Side-chain substitutions in a minibinder against a Bosea DUF3558 protein

The target was a DUF3558 domain-containing protein from Bosea, and the binder was a three-helix protein of 63 residues. The site spanned several target strands and their neighbouring loops and helices, mixing aromatic and aliphatic surface with scattered charges. All structures and binding effects described here were predicted by computation, and none was measured at the bench.

Target sequence: MRKLMLPVLATILLAASSGRLAAQGADNPTCKLFTQNEAAAYVGASVGNAESGLLPGSSACSWSGEGADNKMSISVFPAGNALQLKNWGFESWEGFRSLPNIGAKAYVARTPVMEIMGKKMGGEWQSGAIVGNDYVAVGLKGPKANADAAVALLKEAIKRRQ

Starting binder sequence: MDVLKNPSLAHGIEIAATQAKDYELTIEEARELAEKYVEAMKITENAEEFIDEVVKVFKDYKQ

Computed backbone of the complex, before any changes:
């Protein structure tokens, strides 16, 4: 035991250099669906590396720019009983459209702008659908974010997740 | 009830906790944000569980 100090230290340093969130979870297949450059193109601004969502075992992935105003997110959940759920809230959101040709409960809408201690957050274009056994959802914020861009992103995410 | 088994609520929890991270909120601000998401998503059952889960996920991240 006393002669293993160097290997343990080297292992810790390698883990630290590769990013703690990525080292915590298994490979997140959602983060492999798009490149950083593709995410930047959807956002219309520079974004960082793919990062797994914060839930343990998350199937969500995001690419965020500096500040909080530039972001792309993709989530792929098991649909479960989602078709049987009433009221998802988004039908009252800005720009809501139903997208029946894409999948069950498919939609696009903009989340409400929320103000917390003088900080304005929200106002993200979200699009989601139940496709087969999956709930696929995307979010987009930035200079190129709009309803049509979010829908295009949703369609591409649905296609690539297979 | 386990709110994480509802995909819409799990998605909302991910969004809220991630916004708390992105805007560098305090725990108290993250709770207020979660309350606003309860209102925006029209969560009528499991609202307290949703809020508690957002805060828990964000606390765990800040560790």
């Amino acid at each position: 035991m006393r002669k293993l100090m160097l290997p343990v230290l080297a292992t810790i340093l390698l883990a630290a250099s590769s990013g703690r969130l990525a080292a915590q979870g298994a490979d997140n297949p959602t983060c492999k669906l798009f490149t950083q450059n593709e995410a930047a193109a959807y956002v219309g601004a520079s974004v960082g590396n793919a990062e797994s969502g914060l839930l343990p075992g998350s199937s969500a992935c995001s690419w965020s720019g500096e500040g909080a105003d530039n972001k792309m997110s993709i989530s792929v959940f098991p649909a479960g009983n989602a078709l049987q759920l009433k009221n998802w809230g988004f039908e009252s959101w800005e720009g809501f459209r139903s997208l029946p040709n894409i999948g069950a409960k498919a939609y696009v809408a903009r989340t409400p702008v929320m103000e917390i201690m003088g900080k304005k957050m929200g106002g993200e274009w979200q699009s989601g659908a139940i496709v087969g056994n999956d709930y696929v959802a995307v979010g987009l914020k930035g200079p190129k974010a709009n309803a049509d861009a979010a829908v295009a992103l949703l369609k591409e995410a649905i296609k690539r997740r297979q | 009830m386990d709110v994480l088994k509802n995909p819409s609520l799990a998605h909302g929890i991910e969004i809220a906790a991630t916004q708390a991270k992105d805007y560098e909120l305090t725990i108290e601000e993250a709770r207020e944000l979660a309350e606003k998401y309860v209102e925006a998503m029209k969560i009528t059952e499991n609202a307290e569980e949703f809020i508690d889960e957002v805060v828990k996920v964000f606390k765990d991240y800040k560790q």

At the start, the binder's first helix lay across target L54, L55, F77 and Y135, its second met the stretch around target M114, I116 and M121, and its third touched L54 and L55. Each step altered the parent, meaning the best design up to that point, and was compared with it.

The first step, E29L in the binder's second helix, ranked far lower. The glutamate had packed against target I116 and M117, whereas the leucine variant could not be placed on the target with confidence. Leucine might seem a natural partner for those residues, but a glutamate can offer its methylenes to such a surface while keeping its charge in water, which may have mattered here.

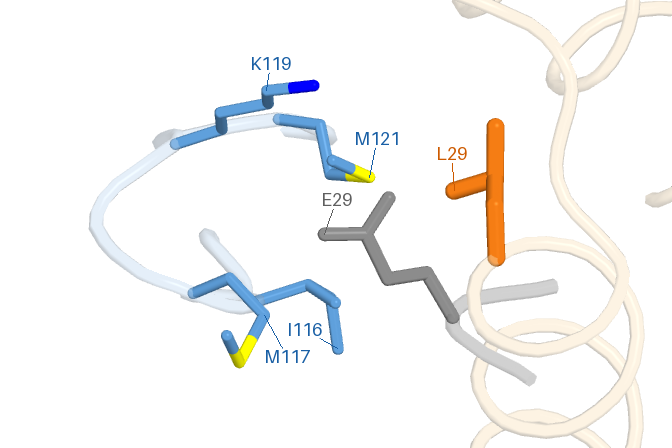
E29L laid onto the earlier pose, with the old side chain in gray, the new one in orange and target I116, M117, K119 and M121 in blue. The close-ups each come from a single predicted structure, whose polar contacts are dashed; the text goes by what most predictions agree on, which may be fewer bonds.

A10G and K42Y came together, and their predicted effect was negative. In the first helix, A10 had rested on target F77, while glycine only grazed F77 and L55. In the loop after the second helix, K42 had brushed target G89 and S92, and tyrosine packed on S92. Glycine removes a methyl group and favours helices less, but the cost could not be assigned to either substitution.

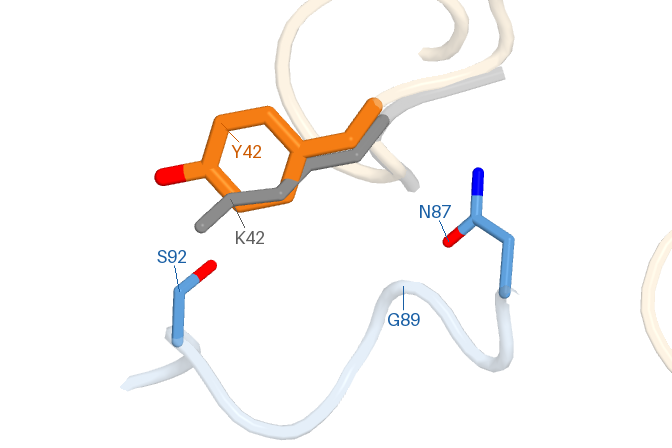
K42Y with target N87, G89 and S92.

Next, E29F with Y37H, both in the second helix, ranked much lower. F29 kept target I116 and M117 and added M121, and H37 met target M114 as the tyrosine had. The pose shifted, however: binder H11 left target F77 for S73 and S75, and binder L4 and P7 lost target L55 and A79, respectively. The result again suggested that position 29 disliked a hydrophobe, though Y37H may have contributed.

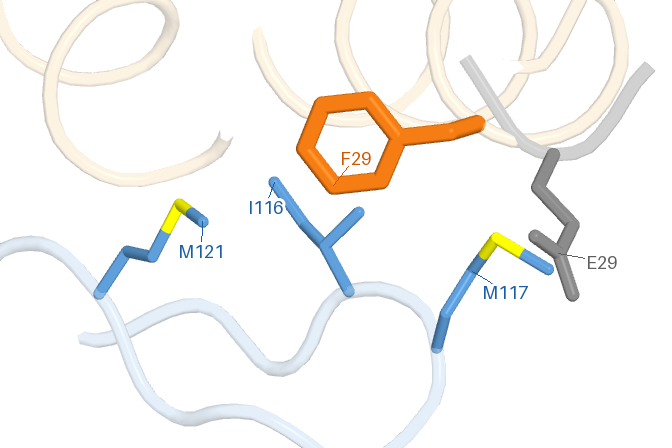
E29F with target I116, M117 and M121, the old binder laid onto the new pose.

For I13Y, in the first helix, the predicted effect was negative. Isoleucine had scarcely reached target L55, and the larger ring packed against it, while binder N6 lost target L85. Added bulk may have disturbed how the helix sat, although the contacts gave no clear explanation.

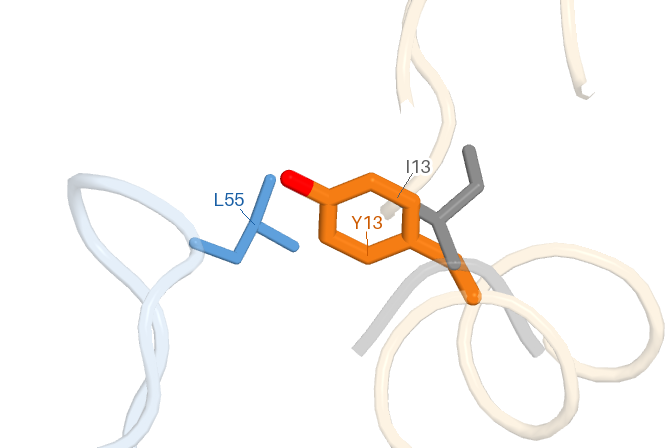
I13Y beside target L55.

L33N ranked lower than the parent. From the second helix, the leucine had bridged target I116 and M121; asparagine kept only I116. The binder moved, losing the backbone hydrogen bond from its A40 to target W93, along with the packing of its N6 on L85 and its P7 on A79. A shorter, polar amide was probably a poor match for this greasy patch.

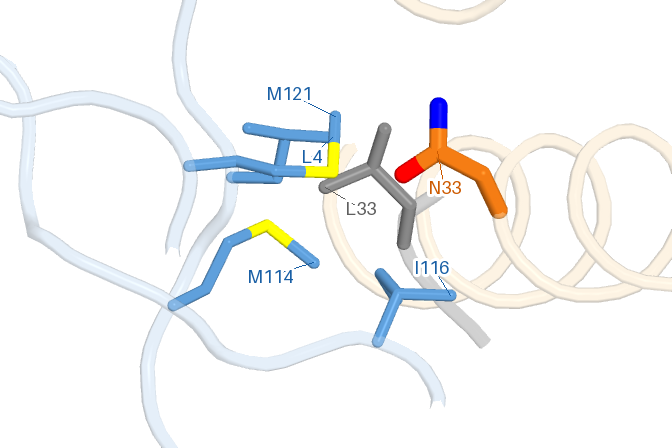
L33N with target L4, M114, I116 and M121.

N6K, in the loop before the first helix, left the rank essentially unchanged. The asparagine had packed on target L85, and lysine found no steady partner. Binder L4 lost target L55 and binder P7 lost A79 and Y135, while binder M41 gained target W88. These N-terminal contacts seemed dispensable, or at least replaceable.

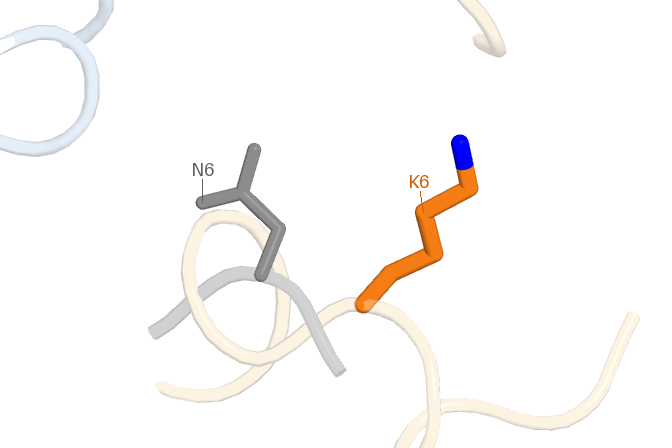
N6K, with the old binder laid onto the new pose and no target residue close enough to draw.

K42A on its own had a negative predicted effect. The lysine's light touch on target G89 and S92 gave way to an equally light one on target R2, and the pose shifted. Binder E24 gained a backbone hydrogen bond to target K119 and binder M41 reached W88, but binder N6 and P7 lost L85 and Y135. Since both variants lacking K42 had fallen, the lysine may have helped in a way its sparse contacts did not show.

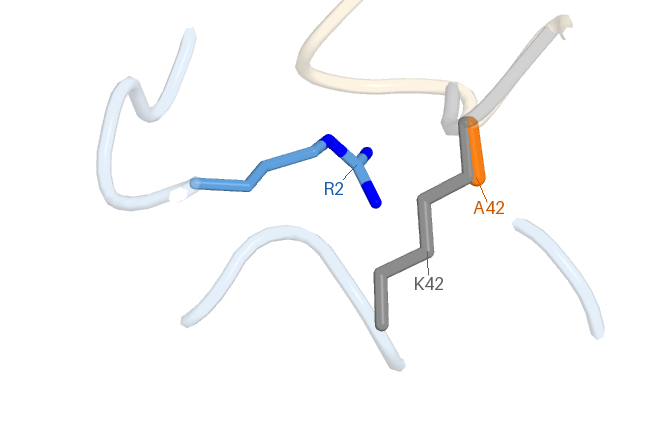
K42A near target R2, the old binder laid onto the new pose.

The pair P7E and K36H ranked lower. At the start of the first helix, proline had nestled against target A79, A82 and Y135, whereas glutamate held no lasting contact. In the second helix, H36 kept target M114 but lost the lysine's contact with I116. The binder shifted, with its S8 leaving target W88 and its H11 leaving Y135, despite gains farther along that helix. A charge plausibly suited the largely nonpolar pocket less than proline did, but the two substitutions were not separated.

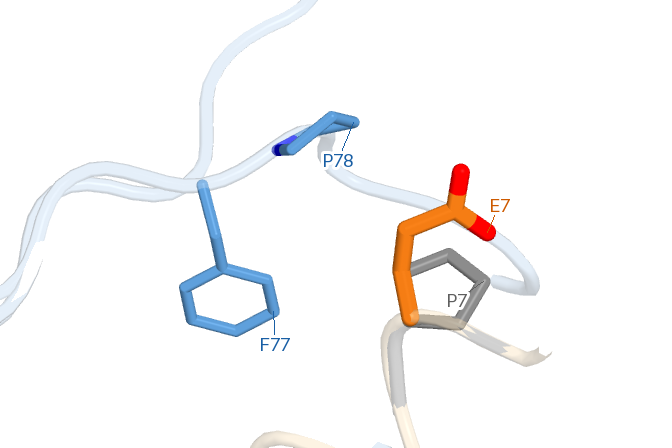
P7E with target F77 and P78, the old binder laid onto the new pose.

With E32A, in the second helix, the predicted effect was neutral. Alanine packed on target I116 just as glutamate had, suggesting that the carboxylate was not needed. Binder E28, E29 and A40 gained packing on target M117, K119 and W93, respectively, but the starting design remained the parent.

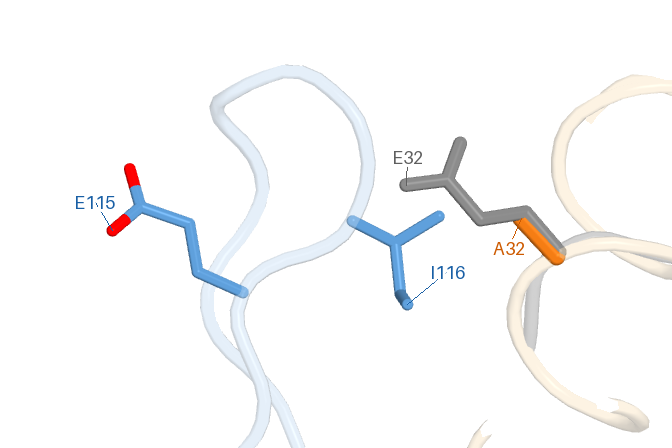
E32A beside target E115 and I116.

F58Y, in the third helix, ranked higher and became the new parent. Neither ring made a steady contact with the target, and the only gain was binder Y23 packing on target K119. The added hydroxyl may have acted through the binder's own structure, but the contacts did not reveal how.

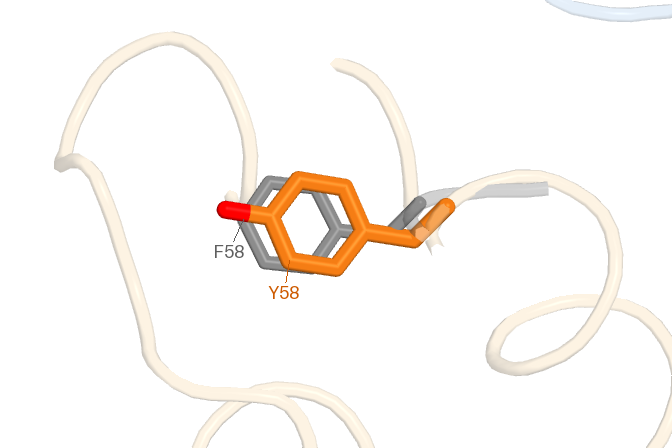
F58Y, with no target residue close enough to draw.

The predicted effect of K5G was positive, and it too was carried forward. In the N-terminal loop, the lysine had only skimmed target G80 and N81, and glycine had no stable contact. With nothing gained at the interface, any explanation was tentative; shedding a long, positively charged side chain may have suited the loop.

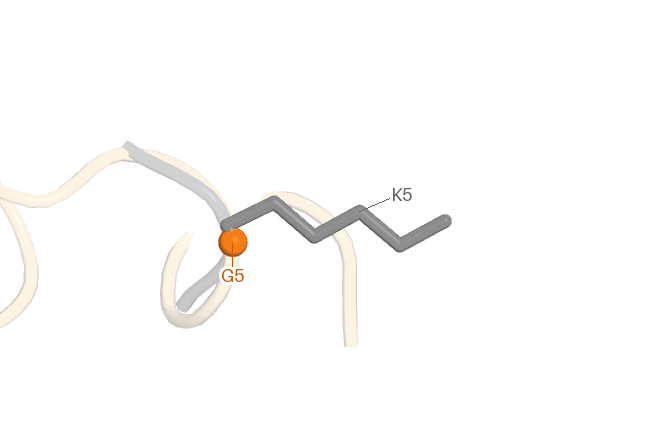
K5G, with no target residue near enough to be shown.

Q19K, in the first helix, ranked far below this parent. Glutamine had packed on target M121, and lysine gave that up for a salt bridge with target E124. The pose shifted, and binder A10, H11 and Y23 lost their packing on target F77, Q126 and K119, respectively. An exposed ion pair apparently could not make up for the lost packing.

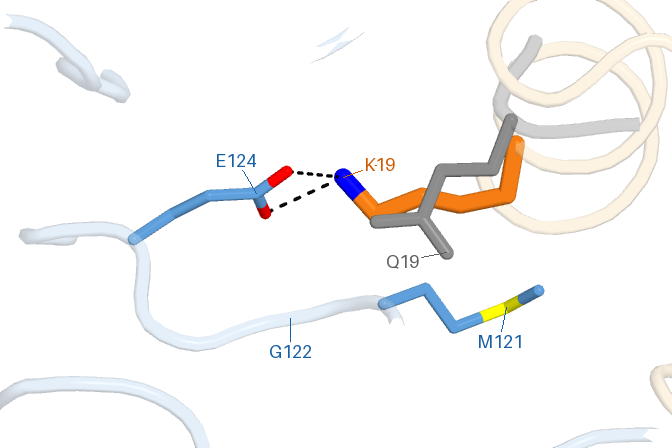
Q19K with target M121, G122 and E124.

D22E, near the end of the first helix, made no real difference to the rank and was not kept. Glutamate preserved the aspartate's salt bridge with target K71 and also packed against that lysine, while binder A40 lost target P112. Either acid seemed able to supply the charge.

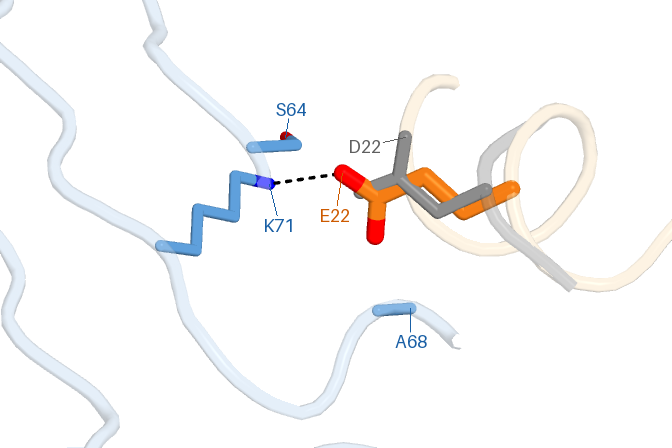
D22E with target S64, A68 and K71.

K36Y was likewise neutral in its predicted effect and was left behind. Tyrosine retained target M114 but lost the lysine's packing on I116. Elsewhere, binder S8 and H11 gained hydrogen bonds to the target's W88 backbone and to Q126, while binder Y23 lost its hold on K119. Position 36 evidently did not require a positive charge.

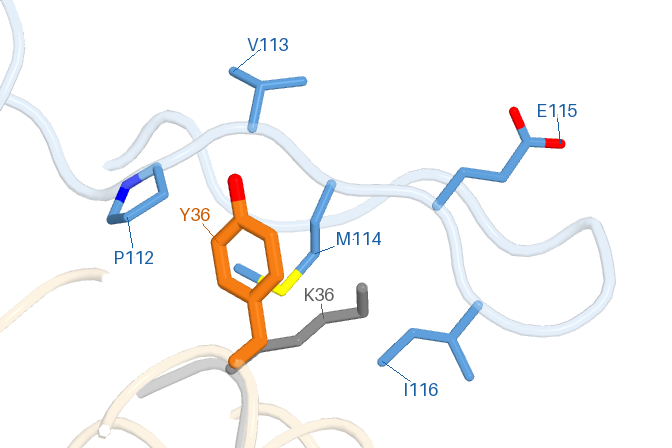
K36Y alongside target P112, V113, M114, E115 and I116.

Together, L25W and Y61W had a strongly negative predicted effect. In the loop after the first helix, W25 extended the leucine's contact with target M121 to I116 and M117; in the third helix, W61 stayed on target L54. Binder Y23, however, lost its backbone hydrogen bond to target K119 and both its packing and its hydrogen bond with K120. The nearby indole at 25 may have crowded it out, although Y61W could not be excluded.

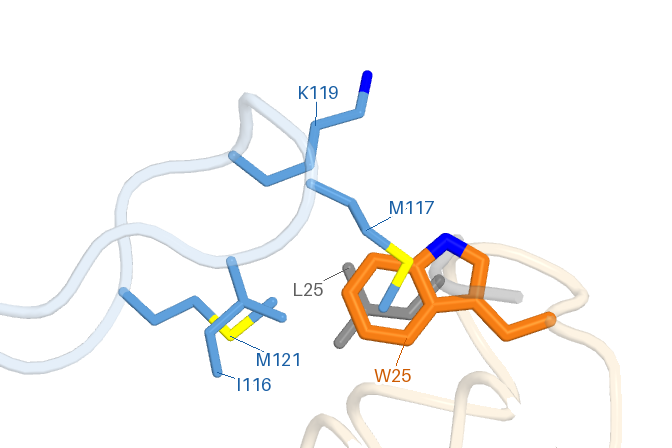
L25W with target I116, M117, K119 and M121.

G5D with S8F ranked higher, and the pair passed into the parent. Aspartate, like glycine, made no steady target contact. In the first helix, serine had touched only target W88, whereas phenylalanine packed among A82, L85, W88 and Y135. Binder L33 lost target I116. Filling a hydrophobic pocket with an aromatic ring was an appealing explanation, but neither substitution was tested alone.

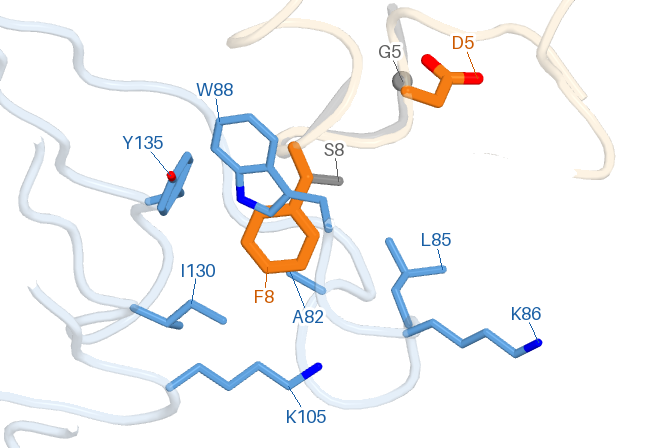
S8F and G5D with target A82, L85, K86, W88, K105, I130 and Y135.

Q19R with M41Q ranked about level with that parent and was not adopted. Arginine formed a salt bridge with target E124 and a hydrogen bond to T111 while keeping the glutamine's packing on M121. At the end of the second helix, M41 had packed on target W88 and made a backbone hydrogen bond with G89; Q41 instead packed on G89, F90 and W93. Retaining M121 may explain why arginine was tolerated where lysine was not, though M41Q could have offset a cost.

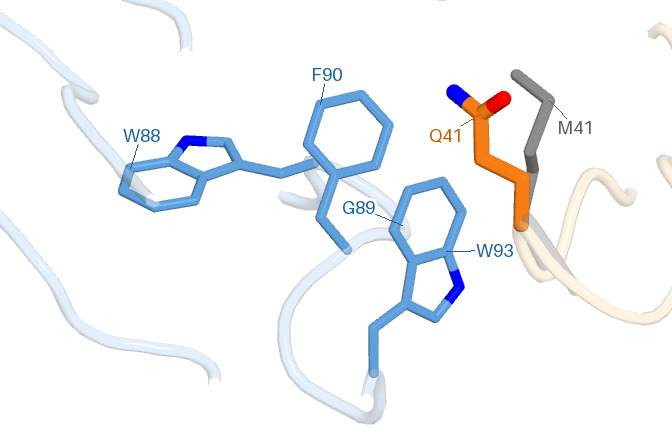
M41Q with target W88, G89, F90 and W93.

The best design overall carried F58Y, S8F and an aspartate at position 5, reached by way of glycine. It ranked far higher than the starting design, and its interface was predicted with confidence.

Final binder sequence: MDVLDNPFLAHGIEIAATQAKDYELTIEEARELAEKYVEAMKITENAEEFIDEVVKVYKDYKQ

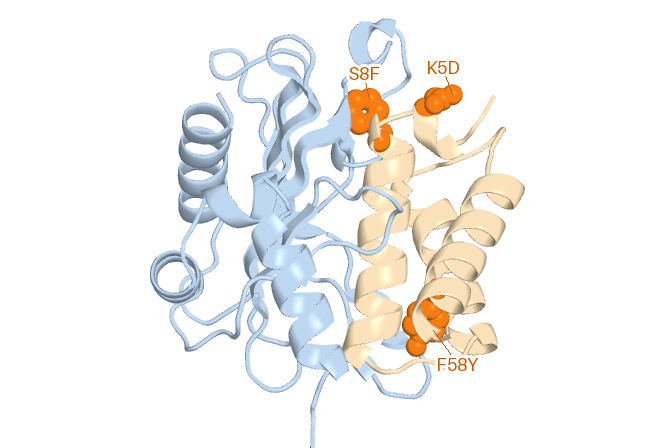
The final complex, with the target in pale blue, the binder in pale orange and the side chains that differ from the start as orange spheres.

For this target, the predictions favoured a first helix presenting P7 and an aromatic residue at 8 to the target pocket around A82, L85, W88 and Y135, with A10 and H11 against F77, though the evidence for 7, 8 and 10 came from paired substitutions. Binder H11, E14, K21 and Y23 were never varied but carried much of the modelled interface: E14 hydrogen-bonded to target S58 and the L54 and L55 backbone, K21 paired with target E51, and Y23 held target K119 and K120. Either acid at binder position 22 served target K71.

Around target M114, I116 and M121, the predictions favoured leucine at binder positions 25 and 33, glutamate at 29 and a side chain at 19 that stayed on M121, with more freedom at 32 and 36. Outside the main contacts, they preferred tyrosine at 58, lysine at 42 and glycine or aspartate at 5. They argued against a hydrophobe at 29, a small polar residue at 33, tyrosine at 13, tryptophans at 25 and 61 together, and a new salt bridge bought at the expense of existing packing.